Single-residue edits to a nanobody against a YCII-related protein

The target was the YCII-related domain-containing protein of Aeromicrobium endophyticum.

Target sequence: MSLFMVQYAYSVGGEERQYVRPKHAGYLASLEESGALVLSGPYADGMGAVFLYRAVDREACESLVRADPFWQGGFVDEWSVREFLVGFGLPDETDRVVVPEGFVFEYPET

Starting nanobody, numbered sequentially along the chain: DVQLQASGGGSVQAGGSLRLSCVASQNISSLFALGWYRQVPGSQRERVALINRFGTFYAGSVEGRFTISRDNAKNSIYLQMNNLKPEDSAVYYCRALKPEIYWGQGTQVTVSS

Predicted structure:
Amino acid sequence: MSLFMVQYAYSVGGEERQYVRPKHAGYLASLEESGALVLSGPYADGMGAVFLYRAVDREACESLVRADPFWQGGFVDEWSVREFLVGFGLPDETDRVVVPEGFVFEYPET
Amino acid sequence: DVQLQASGGGSVQAGGSLRLSCVASQNISSLFALGWYRQVPGSQRERVALINRFGTFYAGSVEGRFTISRDNAKNSIYLQMNNLKPEDSAVYYCRALKPEIYWGQGTQVTVSS
Repeated sequence: MSLFMVQYAYSVGGEERQYVRPKHAGYLASLEESGALVLSGPYADGMGAVFLYRAVDREACESLVRADPFWQGGFVDEWSVREFLVGFGLPDETDRVVVPEGFVFEYPET
Repeated sequence: DVQLQASGGGSVQAGGSLRLSCVASQNISSLFALGWYRQVPGSQRERVALINRFGTFYAGSVEGRFTISRDNAKNSIYLQMNNLKPEDSAVYYCRALKPEIYWGQGTQVTVSS
């Protein structure tokens, strides 16, 4: 299991998504209960959000993103997935890793 | 997989109207979402309108002036643009989500004052 940091960019504020937010929140709550979601939340400006997923690989993480009602609704203009290595503030000891020498952080294709 | 063909751009005077069309190569009823985006040189694409199972959604700058609609029989979506302003000048693109993202080619809209 690895951790993946996912970020969304919205072009319109959170009011656009207000009626879908209960479905989005319900989806995220189910993932938190199963251990697939470690944390998430919107940026304070309402123009993006962050999700820390636990998945076996990047493809599995992307499948979790594609099942999100906000993503399926087409509200997300751009998004990224990056494997995340916990250095401090551990959510679970099994998630602790050291960033490998030469590791390059990159954004996924949209 | 999904090919999108946008058309209907052109030149109009401010206050005029245009109707953009986007024809999909597959049944649009199976797509998660469809939308219109626009881009001016040197800027990122911005979403103008979106249609999905939850309804229709608009950028604040076009609300009340633009209307997105769909015709499943013609595998098409449309953007009716009324009361056009010079600020609406851009290349307009349609986008489909299934769940992969597909873009159409752009169609130029030019609004002169």

All structures and changes in binding described here were predicted by computation, and none was confirmed by measurement.

Step 1. The edit Glu100 to Asp, in CDR3 of the starting nanobody, was strongly disfavored by the calculation. Glu100 had made no stable contact with the target, yet the variant could not be placed on the target reliably. Aspartate keeps the negative charge and is only one methylene shorter, and the contacts did not explain so large an effect. The starting design remained the template, the best design so far and the basis for the next edit.

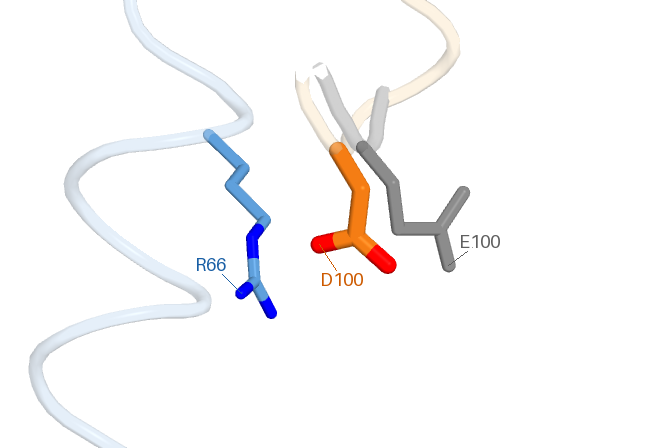
Glu100 to Asp with target Arg66, showing the old side chain in gray, the new one in orange and the target in blue. Dashes in these pictures mark polar contacts in a single prediction; the text goes by what most predictions agree on, which may be fewer bonds.

Step 2. Changing Leu50 to Ala in CDR2 was predicted to be severely damaging. The leucine had rested against Gly74 and Phe75 in a loop of the target, whereas the alanine variant had no dependable binding position. A methyl group was probably too small to fill the space and maintain the hydrophobic contact with the ring. Leu50 was retained.

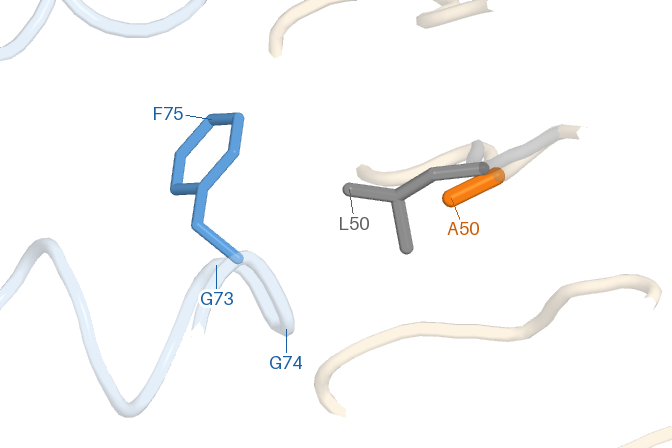
Leu50 to Ala, with target Gly73, Gly74 and Phe75.

Step 3. With Phe32 to Ile in CDR1, the modelled interface deteriorated sharply. Phe32 had lain against Gln72, in a target helix, and no convincing complex was obtained with isoleucine. Both side chains are hydrophobic, which suggested that the flat face or longer reach of the ring mattered against the glutamine. The edit was discarded.

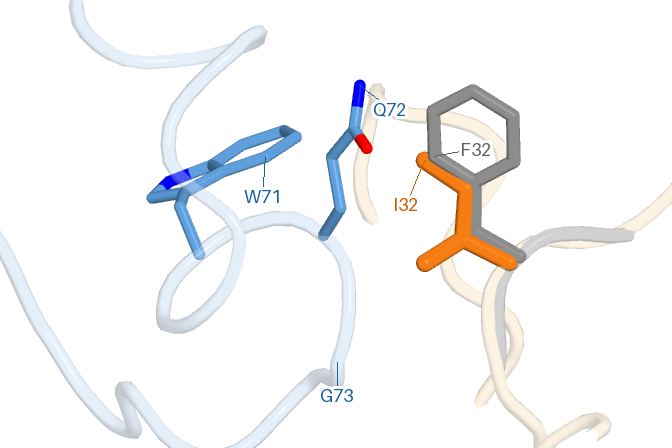
Phe32 to Ile, with target Trp71, Gln72 and Gly73.

Step 4. Asn52 to Ile, in CDR2, was heavily disfavored by the calculation. The asparagine had both packed against target Gly73 and formed a hydrogen bond to its backbone. The variant's placement was uncertain. An isoleucine side chain cannot form that bond, and its branch next to the main chain may also have fitted poorly against the glycine. The template was unchanged.

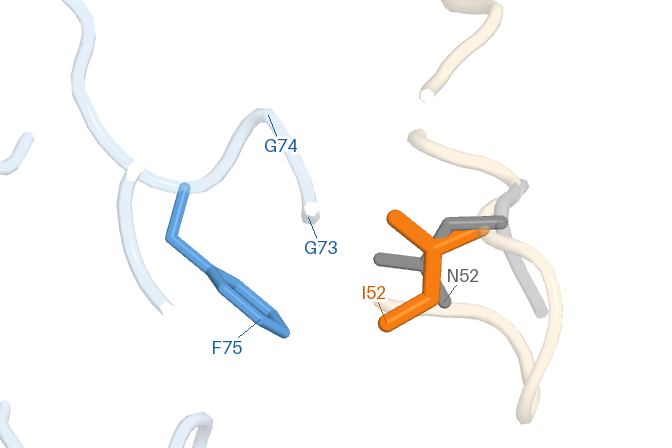
Asn52 to Ile, with target Gly73, Gly74 and Phe75.

Step 5. Replacing Arg95 with Glu in CDR3 was predicted to be highly damaging. Arg95 had formed a hydrogen bond to the backbone of target Gly74, and the glutamate variant did not settle into a reliable complex. Glutamate is shorter and cannot normally donate to a backbone carbonyl, so the bond was probably lost. Its negative charge may also have been unwelcome near target Asp77. Arg95 stayed.

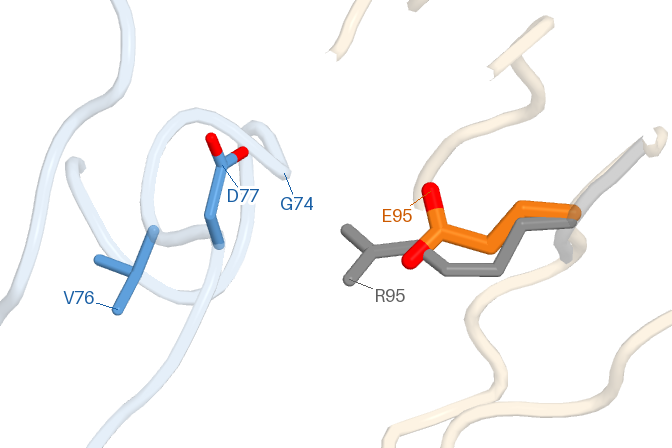
Arg95 to Glu, with target Gly74, Val76 and Asp77.

Step 6. With Phe54 to Trp in CDR2, the modelled interface improved greatly. Phe54 had packed against target Val20, Lys23 and Phe75. In this model, Trp54 kept Val20 and Phe75 and reached Gly73 in place of Lys23. Elsewhere, nanobody Arg47 gained a salt bridge to target Asp77, and nanobody Arg95 gained a hydrogen bond to the backbone of target Val76. The larger indole ring may have covered the nonpolar patch between helix and loop more fully, seating the nanobody so that these polar contacts could form. This variant became the template.

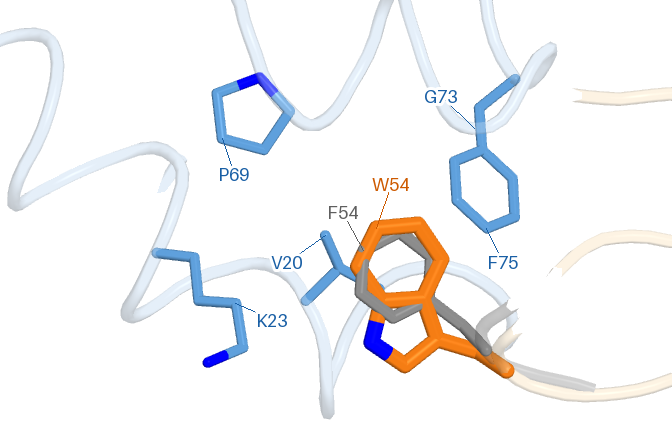
Phe54 to Trp, with target Val20, Lys23, Pro69, Gly73 and Phe75.

Step 7. The calculation strongly disfavored Leu50 to Tyr in CDR2 of the new template. The leucine had still been packed against target Gly74 and Phe75, but no trustworthy arrangement was found with tyrosine. Taken with the alanine result, this suggested a space of fairly fixed size, underfilled by a methyl group and crowded by a rigid ring bearing a hydroxyl. Leucine was kept.

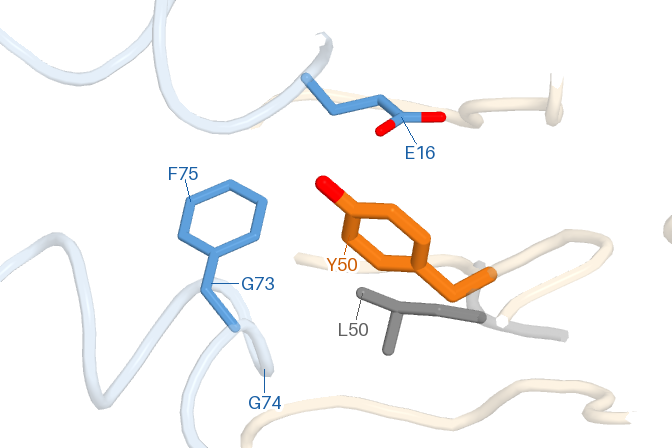
Leu50 to Tyr, with target Glu16, Gly73, Gly74 and Phe75.

Step 8. When Arg95 was changed to Asn in CDR3, the modelled interface deteriorated markedly. The arginine had been hydrogen-bonded to the backbone of target Gly74 and Val76, while the variant could not be positioned with confidence. Asparagine can donate hydrogen bonds and carries no negative charge, so repulsion alone could not account for both results at this position. The reach and positively charged tip of arginine seemed the likelier requirements, and the edit was dropped.

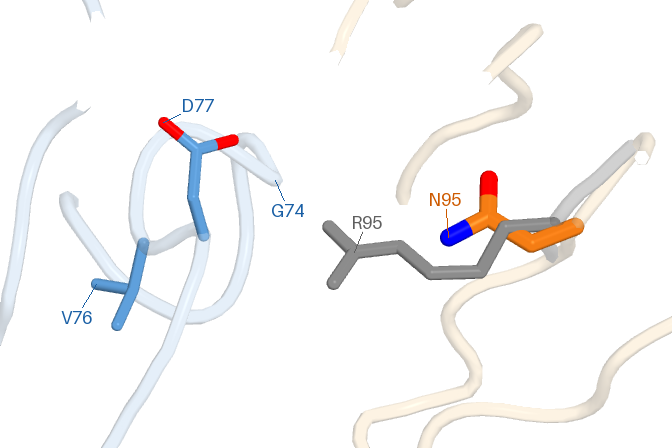
Arg95 to Asn, with target Gly74, Val76 and Asp77.

Step 9. Phe57 to Leu, in CDR2, was predicted to be very damaging. The phenylalanine had lain against target Glu16 and Phe75, and the leucine variant yielded no reliable complex. Leucine preserves hydrophobicity but offers a smaller, nonplanar surface, which probably could not span the helix residue and the loop residue as the ring had. Phe57 remained in the template.

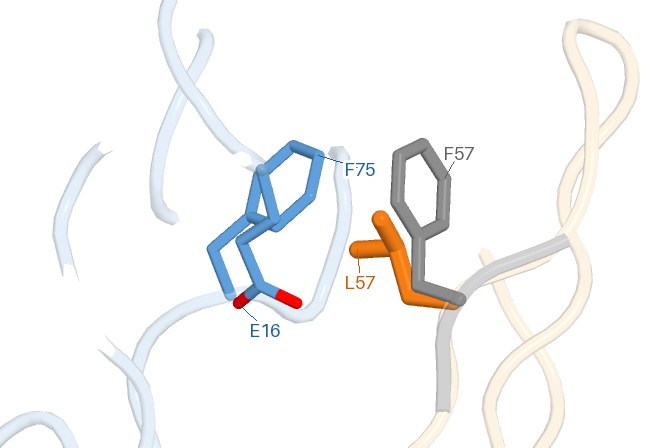
Phe57 to Leu, with target Glu16 and Phe75.

Step 10. The edit Ala33 to Val in CDR1 was disfavored by a wide margin in the calculation. Ala33 had only grazed target Gln72, Gly73 and Gly74, and with valine the binding position became uncertain. The light contact apparently did not indicate spare room. Glycines let a partner approach the main chain closely, and the added methyl groups may have obstructed that approach. Alanine was retained.

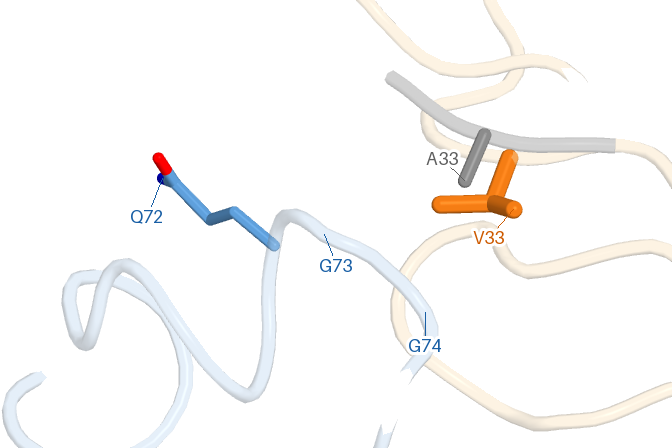
Ala33 to Val, with target Gln72, Gly73 and Gly74.

Step 11. Substitution of Phe57 to Arg in CDR2 was also predicted to be severely damaging. The ring had packed against target Glu16 and Phe75, and no credible complex emerged with arginine. A positive side chain could in principle pair with Glu16, but no such benefit was evident. As with leucine, the loss of the aromatic surface was the simplest interpretation. The edit was not carried forward.

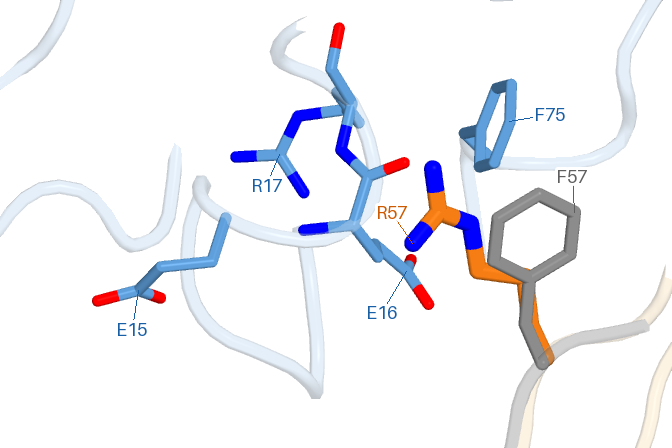
Phe57 to Arg, with target Glu15, Glu16, Arg17 and Phe75.

Step 12. Leu97 to Val, in CDR3, was predicted to be advantageous, though less so than the edit in step 6. Leu97 had touched target Trp71 and Gln72, whereas Val97 touched only Gln72. At the same time, nanobody Ala33 came to pack against target Gly73. The shorter side chain may have allowed CDR1 to settle closer to the end of the target helix, outweighing the contact given up. The variant, carrying Trp54 and Val97, became the template.

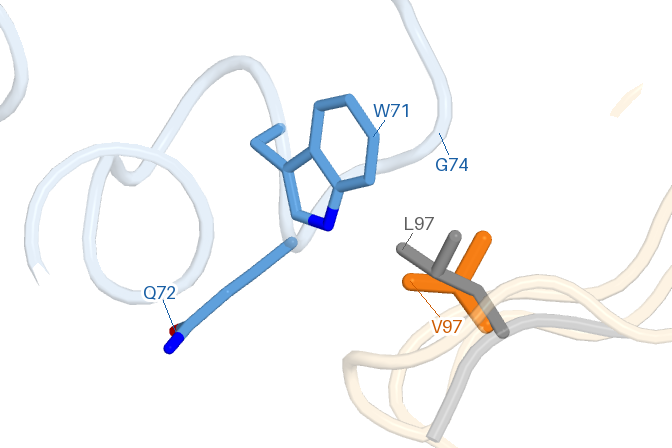
Leu97 to Val, with target Trp71, Gln72 and Gly74.

Step 13. Changing Phe57 to Tyr in CDR2 was predicted to be tolerated, with essentially no gain or loss. Tyr57 lay against target Glu16 and Phe75 just as the phenylalanine had, and its hydroxyl added no evident interaction. Set beside the leucine and arginine results, this supported the inference that the position needed an aromatic ring. With no advantage predicted, the template kept Phe57.

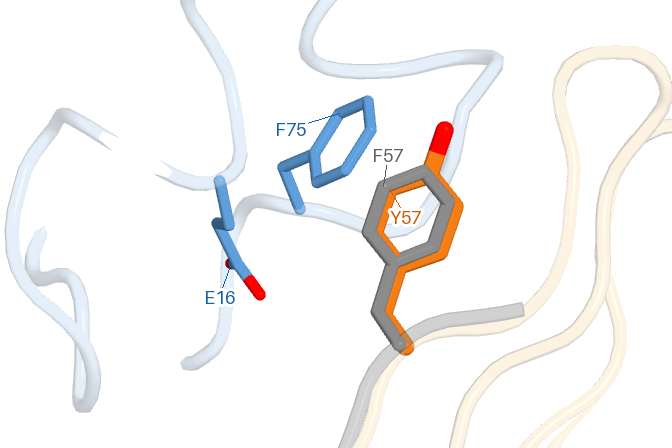
Phe57 to Tyr, with target Glu16 and Phe75.

Step 14. With Ala33 to Tyr in CDR1, the modelled interface deteriorated badly. In this template the alanine had packed against target Gly73, and the tyrosine variant lacked a well-defined placement. Valine and tyrosine differ in shape and polarity but both exceed alanine in size, so crowding against the target backbone was the probable common cause. Ala33 stayed.

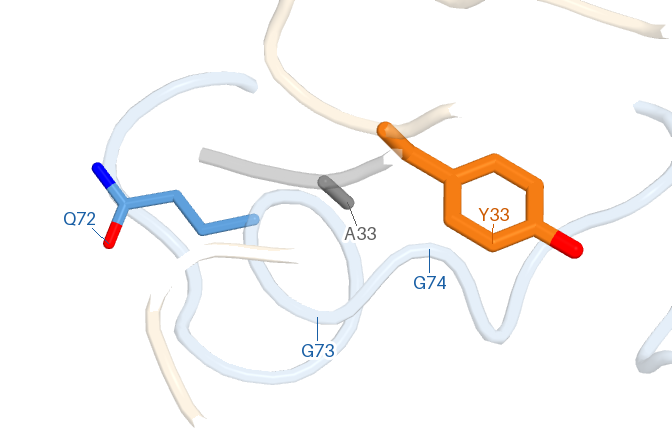
Ala33 to Tyr, with target Gln72, Gly73 and Gly74.

Step 15. Leu50 to Ala in CDR2, now made in the template containing Trp54 and Val97, was again strongly disfavored by the calculation. The leucine had retained its packing against target Gly74 and Phe75, and shortening it once more left the complex poorly determined. The gains elsewhere apparently could not compensate for a gap at this position. The template was unchanged.

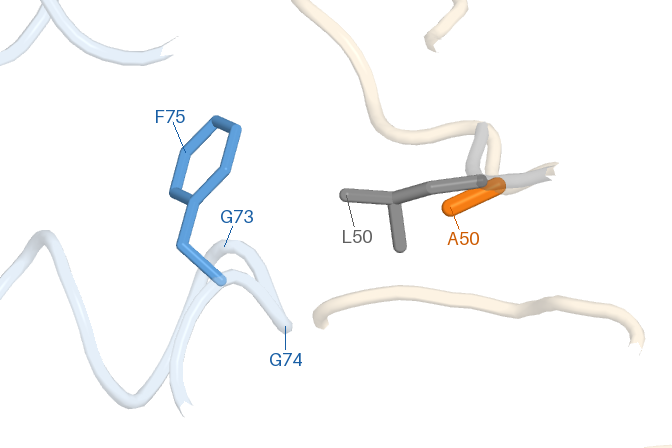
Leu50 to Ala, with target Gly73, Gly74 and Phe75.

Step 16. The edit Asn52 to Thr in CDR2 was predicted to be highly damaging. Like the asparagine, Thr52 packed against target Gly73 and formed a hydrogen bond to its backbone, and it also touched target Phe75. The contacts therefore did not explain the loss. Threonine and isoleucine both branch next to the main chain, a shape that may have suited this site poorly whether or not a hydrogen bond formed. Asn52 was retained.

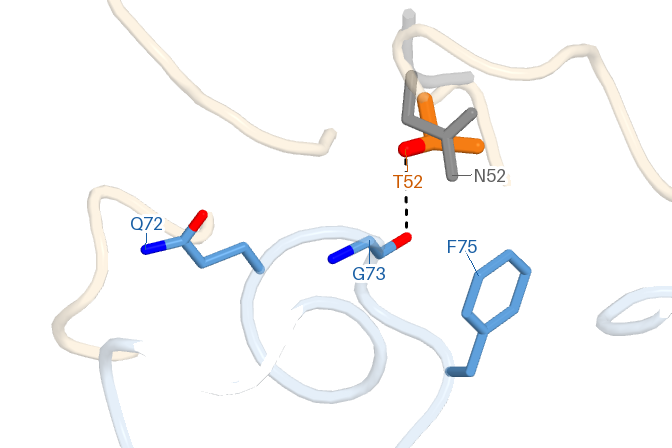
Asn52 to Thr, with target Gln72, Gly73 and Phe75.

The best design overall was the template from step 12, which combined Phe54 to Trp with Leu97 to Val. It was strongly favored over the starting nanobody by the calculation, and its interface was modelled with confidence.

Final sequence: DVQLQASGGGSVQAGGSLRLSCVASQNISSLFALGWYRQVPGSQRERVALINRWGTFYAGSVEGRFTISRDNAKNSIYLQMNNLKPEDSAVYYCRAVKPEIYWGQGTQVTVSS

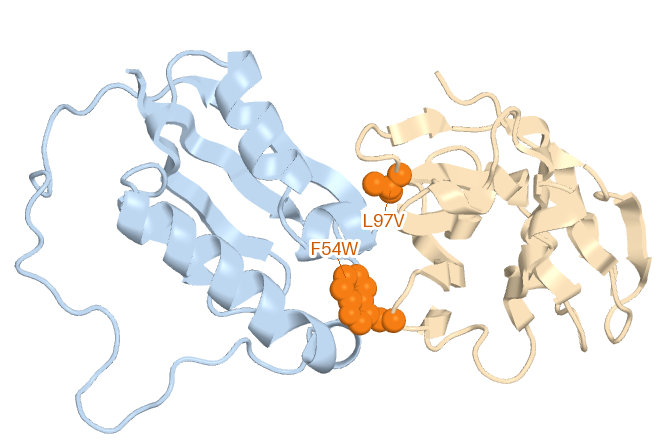
The whole final complex, with the target in pale blue, the nanobody in pale orange and the side chains that differ from the start as orange spheres.

In the final model, nanobody Trp54 touched target Lys23 as well as Val20, Gly73 and Phe75. Target Trp71, no longer touched by position 97, packed against nanobody Ile101 and formed a hydrogen bond with the backbone of nanobody Pro99, which also rested on target Arg66. In the framework, Tyr37 was hydrogen-bonded to target Asp77, and Arg47 formed salt bridges with target Glu16 and Asp77. Nanobody Arg53 lay near the like charge of target Lys23, a possible liability. None of these positions other than 54 and 97 was edited, so their importance was inferred from contacts alone.

Overall, the predictions favored a binder fitted closely around the target segment from Trp71 to Asp77. Around target Phe75, they favored a large aromatic at nanobody position 54, leucine at 50, and phenylalanine or tyrosine at 57. The exposed target backbone was best matched by Asn52 at Gly73 and by the long, positive Arg95 at Gly74 and Val76. Against target Gln72 and Gly73, the preferred residues were aromatic Phe32, small Ala33 and compact Val97. The calculations argued against added bulk at 33, a much smaller or larger residue at 50, branching next to the main chain at 52, loss of the ring at 32 or 57, and shorter neutral or acidic residues at 95. They also disfavored shortening Glu100, although it had made no lasting contact with the target.